The target was a phosphoglycolate phosphatase from Gemmataceae, or possibly one domain of it: MPMSPVRAVFFDLGNTLVVSADRSWVPGAKAALADLRSRNLRLGVISNTGGRTREQLNPLLPADFDWAVFAPSLVILSGEVGYEKPSPEIFRRATDSSGVPAGECLFCTEDLIDTLVAQRVGMAAARVQPPPHADIGELVAALAAAGVLPQARPPEGTCPSGRA

The starting design was a 70-residue minibinder: MSIEELLSEEQLEKFKEKIKEQAKKKPLSDETAAFKALKKIPGHENLTPEDLENIYEEILELVEEFRAEQ

Folding the sequences together gives this model.
Amino acid sequence: MPMSPVRAVFFDLGNTLVVSADRSWVPGAKAALADLRSRNLRLGVISNTGGRTREQLNPLLPADFDWAVFAPSLVILSGEVGYEKPSPEIFRRATDSSGVPAGECLFCTEDLIDTLVAQRVGMAAARVQPPPHADIGELVAALAAAGVLPQARPPEGTCPSGRA
Amino acid sequence: MSIEELLSEEQLEKFKEKIKEQAKKKPLSDETAAFKALKKIPGHENLTPEDLENIYEEILELVEEFRAEQ
Repeated sequence: MPMSPVRAVFFDLGNTLVVSADRSWVPGAKAALADLRSRNLRLGVISNTGGRTREQLNPLLPADFDWAVFAPSLVILSGEVGYEKPSPEIFRRATDSSGVPAGECLFCTEDLIDTLVAQRVGMAAARVQPPPHADIGELVAALAAAGVLPQARPPEGTCPSGRA
Repeated sequence: MSIEELLSEEQLEKFKEKIKEQAKKKPLSDETAAFKALKKIPGHENLTPEDLENIYEEILELVEEFRAEQ
């Protein structure tokens, strides 16, 4: 685990955020993304897409899937960048795009070997069980409890008046 | 742990053939070829990270040797 909170969190798509077999969300994934959006970090994706671009993936994703949840430069798809997992290069592309040290980037996936590759390029990594046992909410809760995630930011527009 | 402790003699021969085929694929780096081969080892998900790293290095050496012979 990293010594300080991470500043970027990347997810695998298939069988990590989205159940590949039926295009549904992995349990807790949508709510977990909303939680992570409330923190001082950026969200991304590292996914093997079989040559597909982001647009070509849309029919294979939940109908309410929204790419805007992720920072545009941190959506790293093999069909767009020309490297795929377990190539170390796709992970280096992700960390280079993040603008922060690799040790402040976290990769979340169900694939054990891909966690090892991410770690070898200097990223932190966390593994979730594949469906049907996957629960991204439990993963995020564990990461928060371990001090891996920054604290949630105050809602926009909140005035810190010092009224204490 | 070594590959020979994990695989039967027949599995090891098939695995080495797959490594040779992957080593001939010019778009893949040596590291990528070795990690792809590591994913193919039966039961790898039950091994410790240390064992996986050691086996990865063995595979990487094989990939490098096969490519150097080209």

On the target, the site combined a loop running from Glu84 to Ser87, the adjoining Pro88, and a helix bearing the hydrophobic Leu112, Ile113, Leu116 and Val117. The charges of Asp111, Asp114 and Arg120 bordered this patch. Every structure and outcome described here was computed, and none was measured.

The binder initially met the site with its second and third helices. From helix 2, Phe35 lay against target Pro86, Ile113, Val117 and Arg120, while Lys39 formed salt bridges with target Asp111 and Asp114. From helix 3, Leu52 rested on the hydrophobic patch, and Glu53 and Glu57 paired with target Arg120. Each candidate was compared with the parent sequence, meaning the best design up to that point.

The first candidate combined p.Lys39Met, p.Glu45Gln and p.Tyr56Trp, and was predicted to bind far worse. It could not be placed reliably on the target. Methionine cannot reproduce the salt bridges of binder Lys39, so leaving target Asp111 and Asp114 without a positive partner was a plausible cause. However, the binder's loop residue 45 had grazed target Leu112 and its Tyr56 had leaned on target Arg120, so those edits may have contributed.

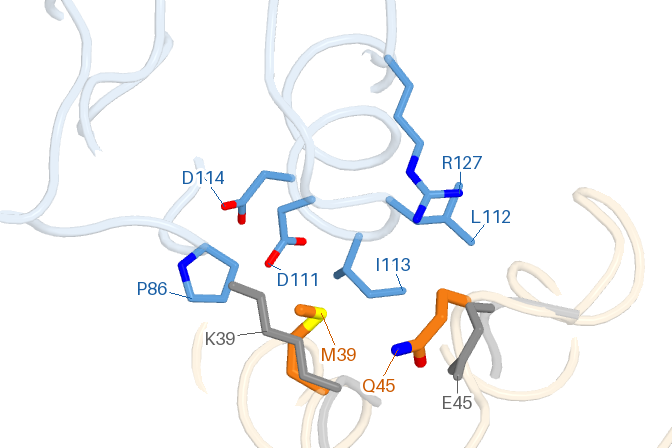
The edits p.Lys39Met and p.Glu45Gln are overlaid on the parent pose, with old side chains in gray, new ones in orange and target residues, including Asp111, Leu112 and Asp114, in blue. Here and below, any dashes link polar atoms that lie close in one sampled model; the description keeps to bonds found in a majority of the models.

With p.Thr32Asn and p.Lys39Arg, both in helix 2, the next candidate underperformed heavily in silico. Binder Thr32 had touched target Ser87, but no dependable arrangement emerged to show what either replacement did. Arginine preserved the charge at position 39, so its broader head may have fitted poorly, or asparagine may have been unsuited to the target loop.

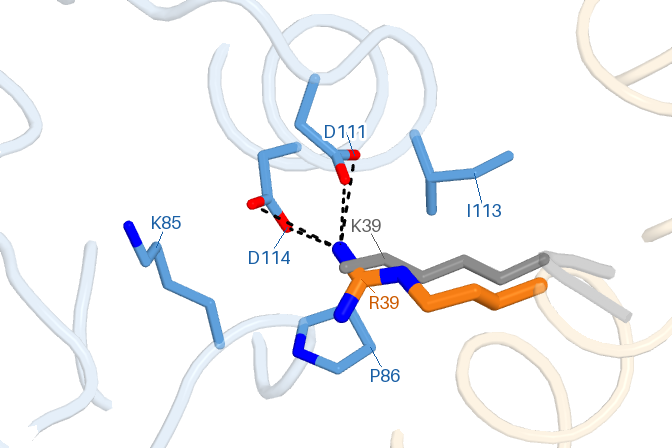
The edit p.Lys39Arg is shown with target Lys85, Pro86, Asp111, Ile113 and Asp114.

Together, p.Thr32Ser, p.Phe35Met and p.Leu38Ile were predicted to weaken binding greatly. The binder's position again became uncertain. These edits removed a methyl group beside target Ser87, replaced the central aromatic ring and moved a side-chain branch beside target Ile113. Several modest changes of shape on one helical face may have added up to a poor fit.

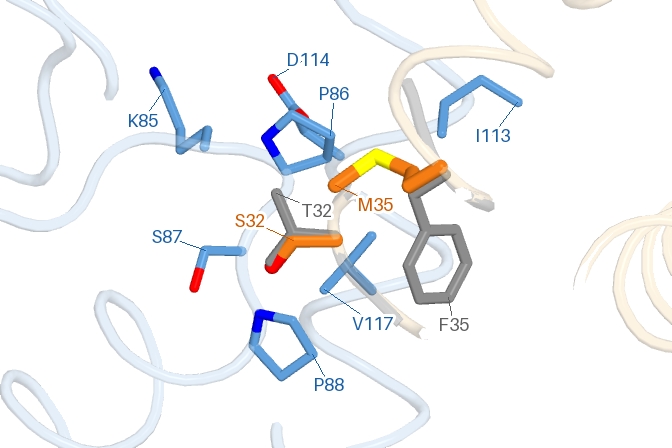
The edits p.Phe35Met and p.Thr32Ser are superimposed on the parent pose near target Pro86, Ser87, Ile113 and Val117.

A candidate carrying p.Phe35Lys, p.Pro49Asp and p.Tyr56Phe was predicted to bind better and became the parent sequence. The binder shifted on the site. Its Lys35 lay along target Pro86 and Ile113 and formed salt bridges with Asp111 and Asp114, illustrating how lysine offers both a nonpolar stem and a charged tip. In helix 3, where Pro49 had only brushed target Leu116, Asp49 met target Leu112 and paired with Arg127 on a strand. The ring at binder position 56, now without its hydroxyl, moved from target Arg120 to the hydrophobic Ile113 and Val117.

Elsewhere, binder Ser29 reached target Ser87 and binder Glu31 reached Pro86 and Val117, while the binder's Thr32, Lys36 and Leu38 gave up earlier packing. Better matching of charged and nonpolar surfaces probably helped, but no single edit could be credited.

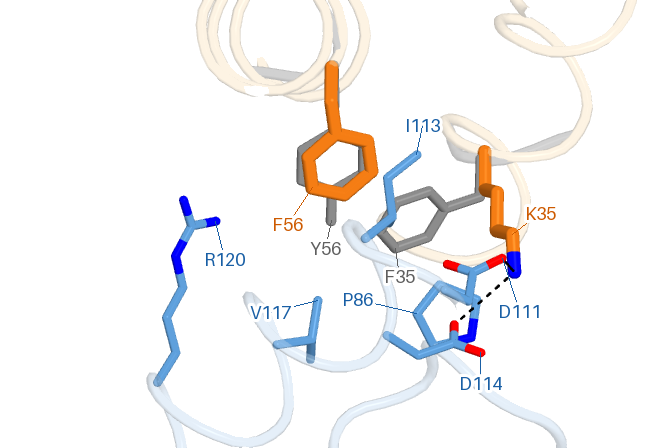
The edits p.Phe35Lys and p.Tyr56Phe appear with the old binder laid onto the new pose, beside target Asp111, Ile113, Asp114, Val117 and Arg120.

Binding was predicted to weaken sharply with p.Lys35Arg and p.Phe56Met. No trustworthy complex resulted. Arginine may not have fitted where binder Lys35 reached the target aspartates, and flexible methionine may have covered target Ile113 and Val117 less well than a ring. Conserving charge and hydrophobicity was evidently not enough.

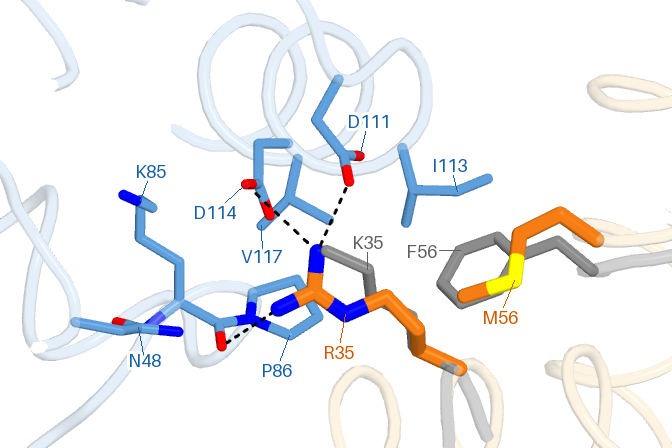
The edits p.Lys35Arg and p.Phe56Met are drawn among target Pro86, Asp111, Ile113, Asp114 and Val117.

The candidate with p.Thr32Val and p.Glu53Ile outperformed the parent sequence in silico, and both edits were kept. In the shifted pose, binder Thr32 had touched target Glu84 and hydrogen-bonded to the Ser87 backbone. Valine gave up that bond but nestled against Glu84, Pro86 and Ser87. Binder Ile53 retained the glutamate's contact with target Leu116 and added Leu112, and binder Phe56 also reached Leu116. Broader nonpolar packing was the likely benefit, although each edit's share was unknown.

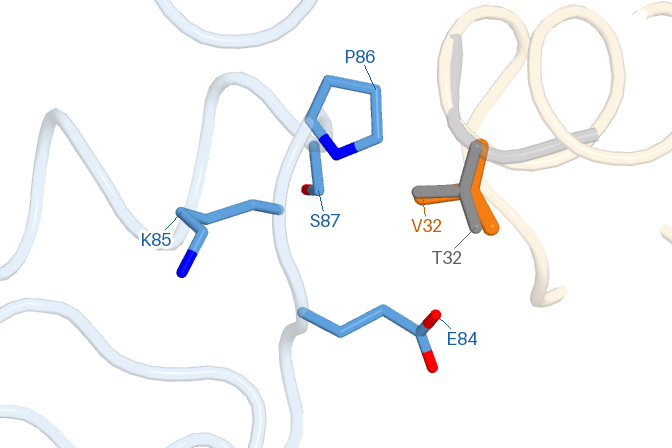
The edit p.Thr32Val is shown beside target Glu84, Lys85, Pro86 and Ser87.

The charge reversal p.Glu57Arg, in helix 3, left predicted binding about the same and was not adopted. The salt bridge to target Arg120 disappeared, the new arginine found no lasting partner, and binder Phe56 lost touch with target Leu116. This suggested that the bridge contributed little, as is common for ion pairs exposed to water.

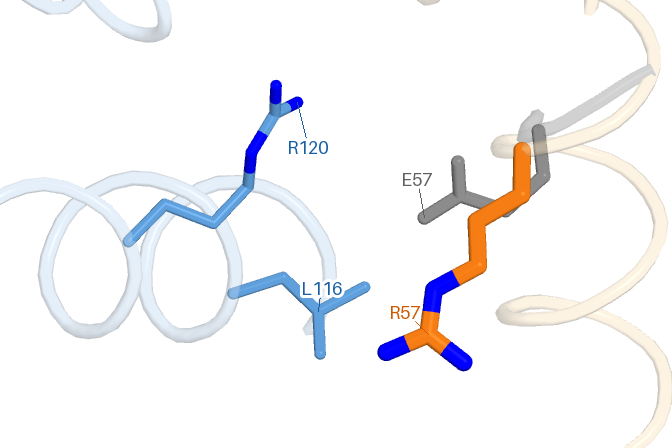
The edit p.Glu57Arg is shown with target Leu116 and Arg120.

Next, p.Ile53Met and p.Leu60Ala gave a candidate predicted to bind worse. Binder Met53 still contacted target Leu112 and Leu116, while shortening residue 60, farther along helix 3, removed only a glancing contact with target Arg120. The contacts did not clearly explain the decline, though isoleucine's more rigid shape may have mattered.

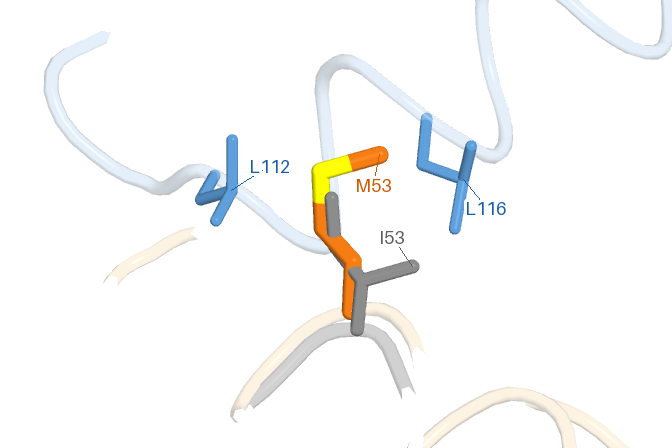
The edit p.Ile53Met is drawn against target Leu112 and Leu116.

The pair p.Glu31Val and p.Asp49Leu was predicted to weaken binding severely. No bound orientation could be assigned with confidence. Binder Glu31 had stretched across target Pro86, Pro88 and Val117, a span that valine might not cover, and leucine at binder position 49 could not form the salt bridge with target Arg127. Either loss could have been responsible.

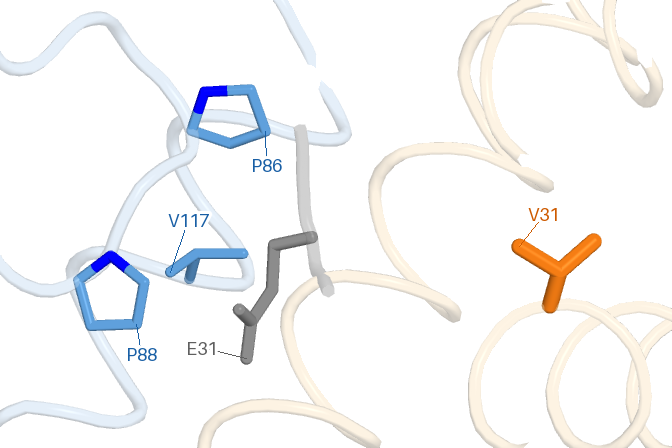
The edit p.Glu31Val is overlaid on the parent pose near target Pro86, Pro88 and Val117.

A candidate with p.Glu57Gln alone roughly matched the parent sequence in silico and was set aside. A hydrogen bond to target Arg120 replaced the salt bridge. As with arginine at this binder position, the negative charge appeared dispensable.

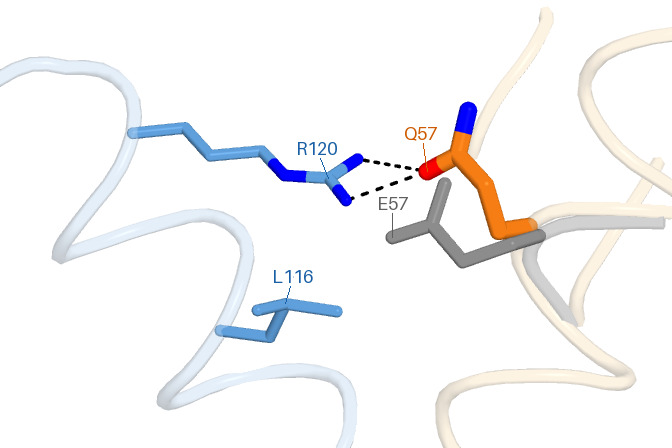
The edit p.Glu57Gln appears alongside target Leu116 and Arg120.

Combining p.Glu31Lys with p.Lys35Leu produced a candidate predicted to bind much worse. Its placement on the target was unresolved. Leucine could imitate the nonpolar stem of binder Lys35 but offered no charge to target Asp111 and Asp114. A lysine one helical turn away apparently did not compensate, and may itself have disturbed the packing around target Pro86 and Pro88.

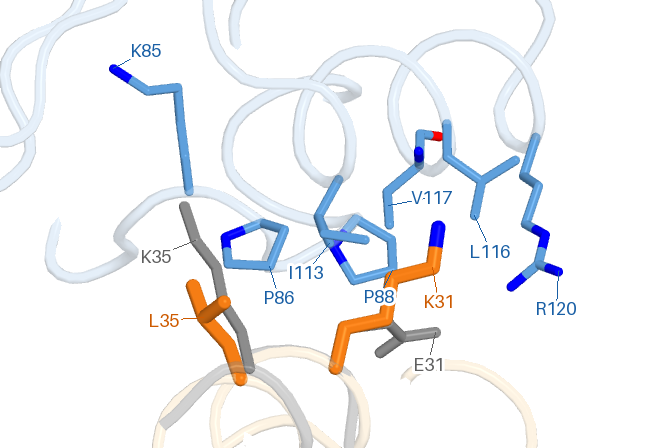
The edits p.Lys35Leu and p.Glu31Lys are laid onto the parent pose beside target Pro86, Pro88, Ile113 and Val117.

The edits p.Lys35Phe and p.Asp49Pro restored the starting residues at those positions, and the candidate underperformed by a wide margin in silico. Binder Phe35 touched only target Pro86, and binder Pro49 merely skimmed Leu112 and Arg127. The salt bridges to target Asp111, Asp114 and Arg127 were gone, and a new one between binder Glu31 and target Arg120 did not make up the difference. This supported the joint importance of Lys35 and Asp49 without separating them.

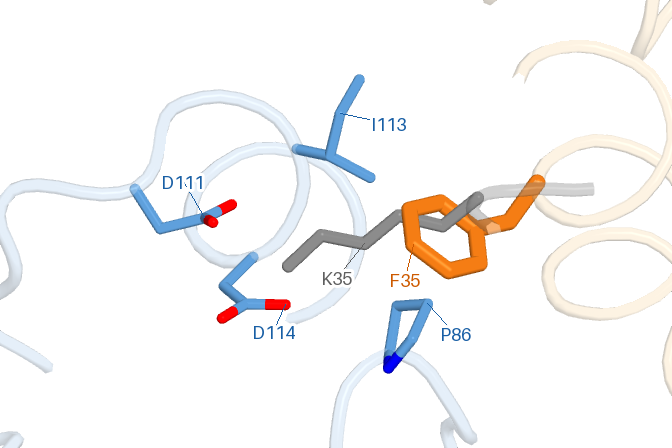
The edit p.Lys35Phe is shown with target Pro86, Asp111, Ile113 and Asp114.

For p.Val32Asp with p.Asp49Gln, the prediction was much weaker binding. Binder Asp32 brought a negative charge close to target Glu84, which probably repelled it, although binder Lys36 gained a salt bridge to that glutamate. Binder Gln49 stayed against target Leu112 but held Arg127 through a hydrogen bond instead of an ion pair, possibly adding to the cost.

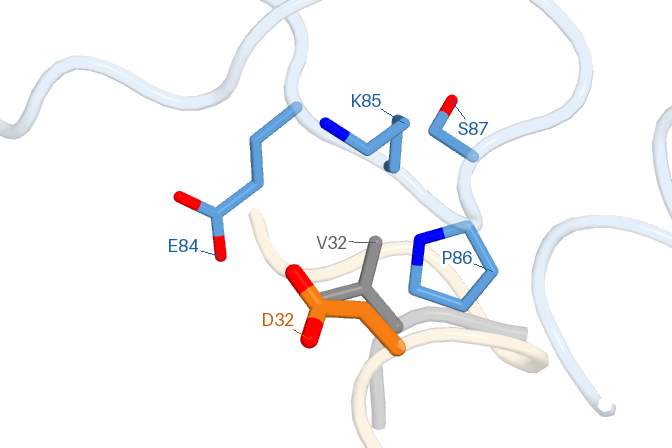
The edit p.Val32Asp is drawn next to target Glu84, Lys85, Pro86 and Ser87.

On its own, p.Pro27Glu was predicted to strengthen binding, and it entered the parent sequence. Neither residue at this binder loop position made a persistent contact with the target, so the interface offered no explanation. Replacing a rigid proline might have let the loop before helix 2 settle differently.

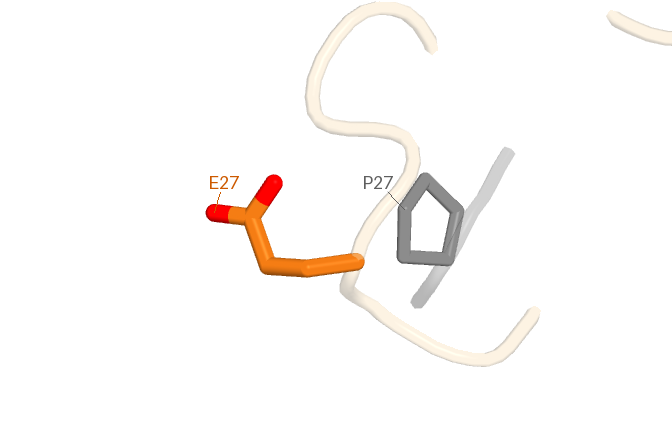
The edit p.Pro27Glu is shown with no target residue near enough to draw.

The candidate bearing p.Phe15Leu and p.Glu57Asp was predicted to bind better, and both edits were carried forward. Binder residue 15, in helix 1, had no stable target contact before or after, while the shorter Asp57 preserved the salt bridge to target Arg120. The unchanged contacts left the gain unexplained, and either edit could have supplied it.

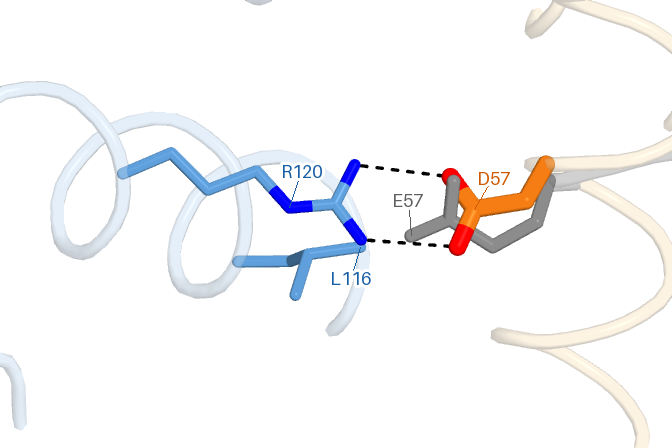
The edit p.Glu57Asp is drawn near target Leu116 and Arg120.

Introducing p.Lys20Arg, p.Leu52Glu and p.Asn54Gln made no appreciable difference in silico, so the parent sequence stood. Binder positions 20 and 54, in helices 1 and 3, remained without regular target partners. Binder Glu52 kept leucine's contact with target Leu112 and also touched Ile113, suggesting that the carbon stem of a polar residue could serve there.

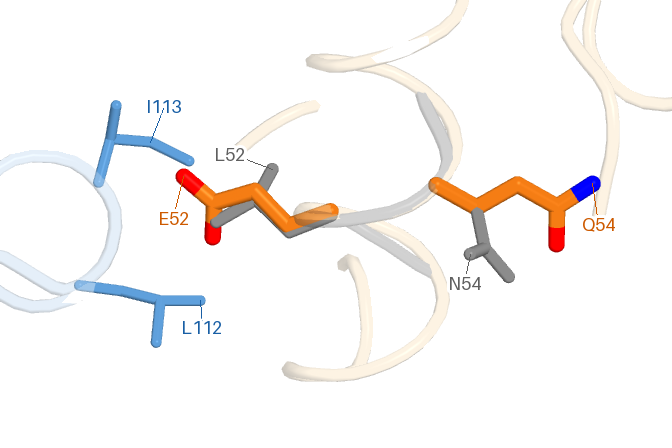
The edits p.Leu52Glu and p.Asn54Gln are shown with target Leu112 and Ile113.

The best design overall carried p.Phe15Leu, p.Pro27Glu, p.Thr32Val, p.Phe35Lys, p.Pro49Asp, p.Glu53Ile, p.Tyr56Phe and p.Glu57Asp. It was predicted to bind far better than the starting design, with a confidently modelled interface.

Its sequence was: MSIEELLSEEQLEKLKEKIKEQAKKKELSDEVAAKKALKKIPGHENLTDEDLINIFDEILELVEEFRAEQ

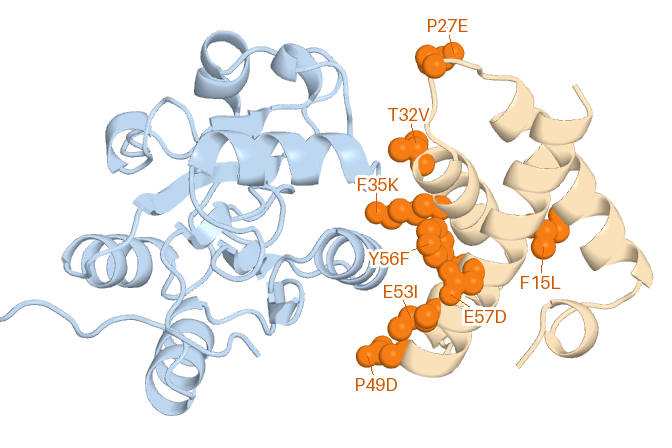
The whole final complex is shown with the target in pale blue, the binder in pale orange and side chains that differ from the start as orange spheres.

Against this target, the predictions favored a hydrophobic center flanked by well-placed charges. The preferred binder had lysine at position 35, lying along target Pro86 and Ile113 to reach Asp111 and Asp114, and aspartate at position 49, paired with target Arg127. Its nonpolar side chains included a compact valine at 32 against the target loop, a branched isoleucine at 53 on target Leu112 and Leu116, and a phenylalanine at 56 across target Ile113, Leu116 and Val117. Binder Ser29 and Glu31 completed the cover over target Pro86 to Pro88. Most of these preferences were inferred from edits made in groups.

Binder positions 52 and 57 were more tolerant, and glutamate at 27 helped from outside the interface. The predictions argued against combinations that replaced the binder's Lys35, even with arginine, removed the charge of Asp49, changed Glu31 to valine or lysine, put an acid at position 32 beside target Glu84, or exchanged Ile53 or Phe56 for methionine.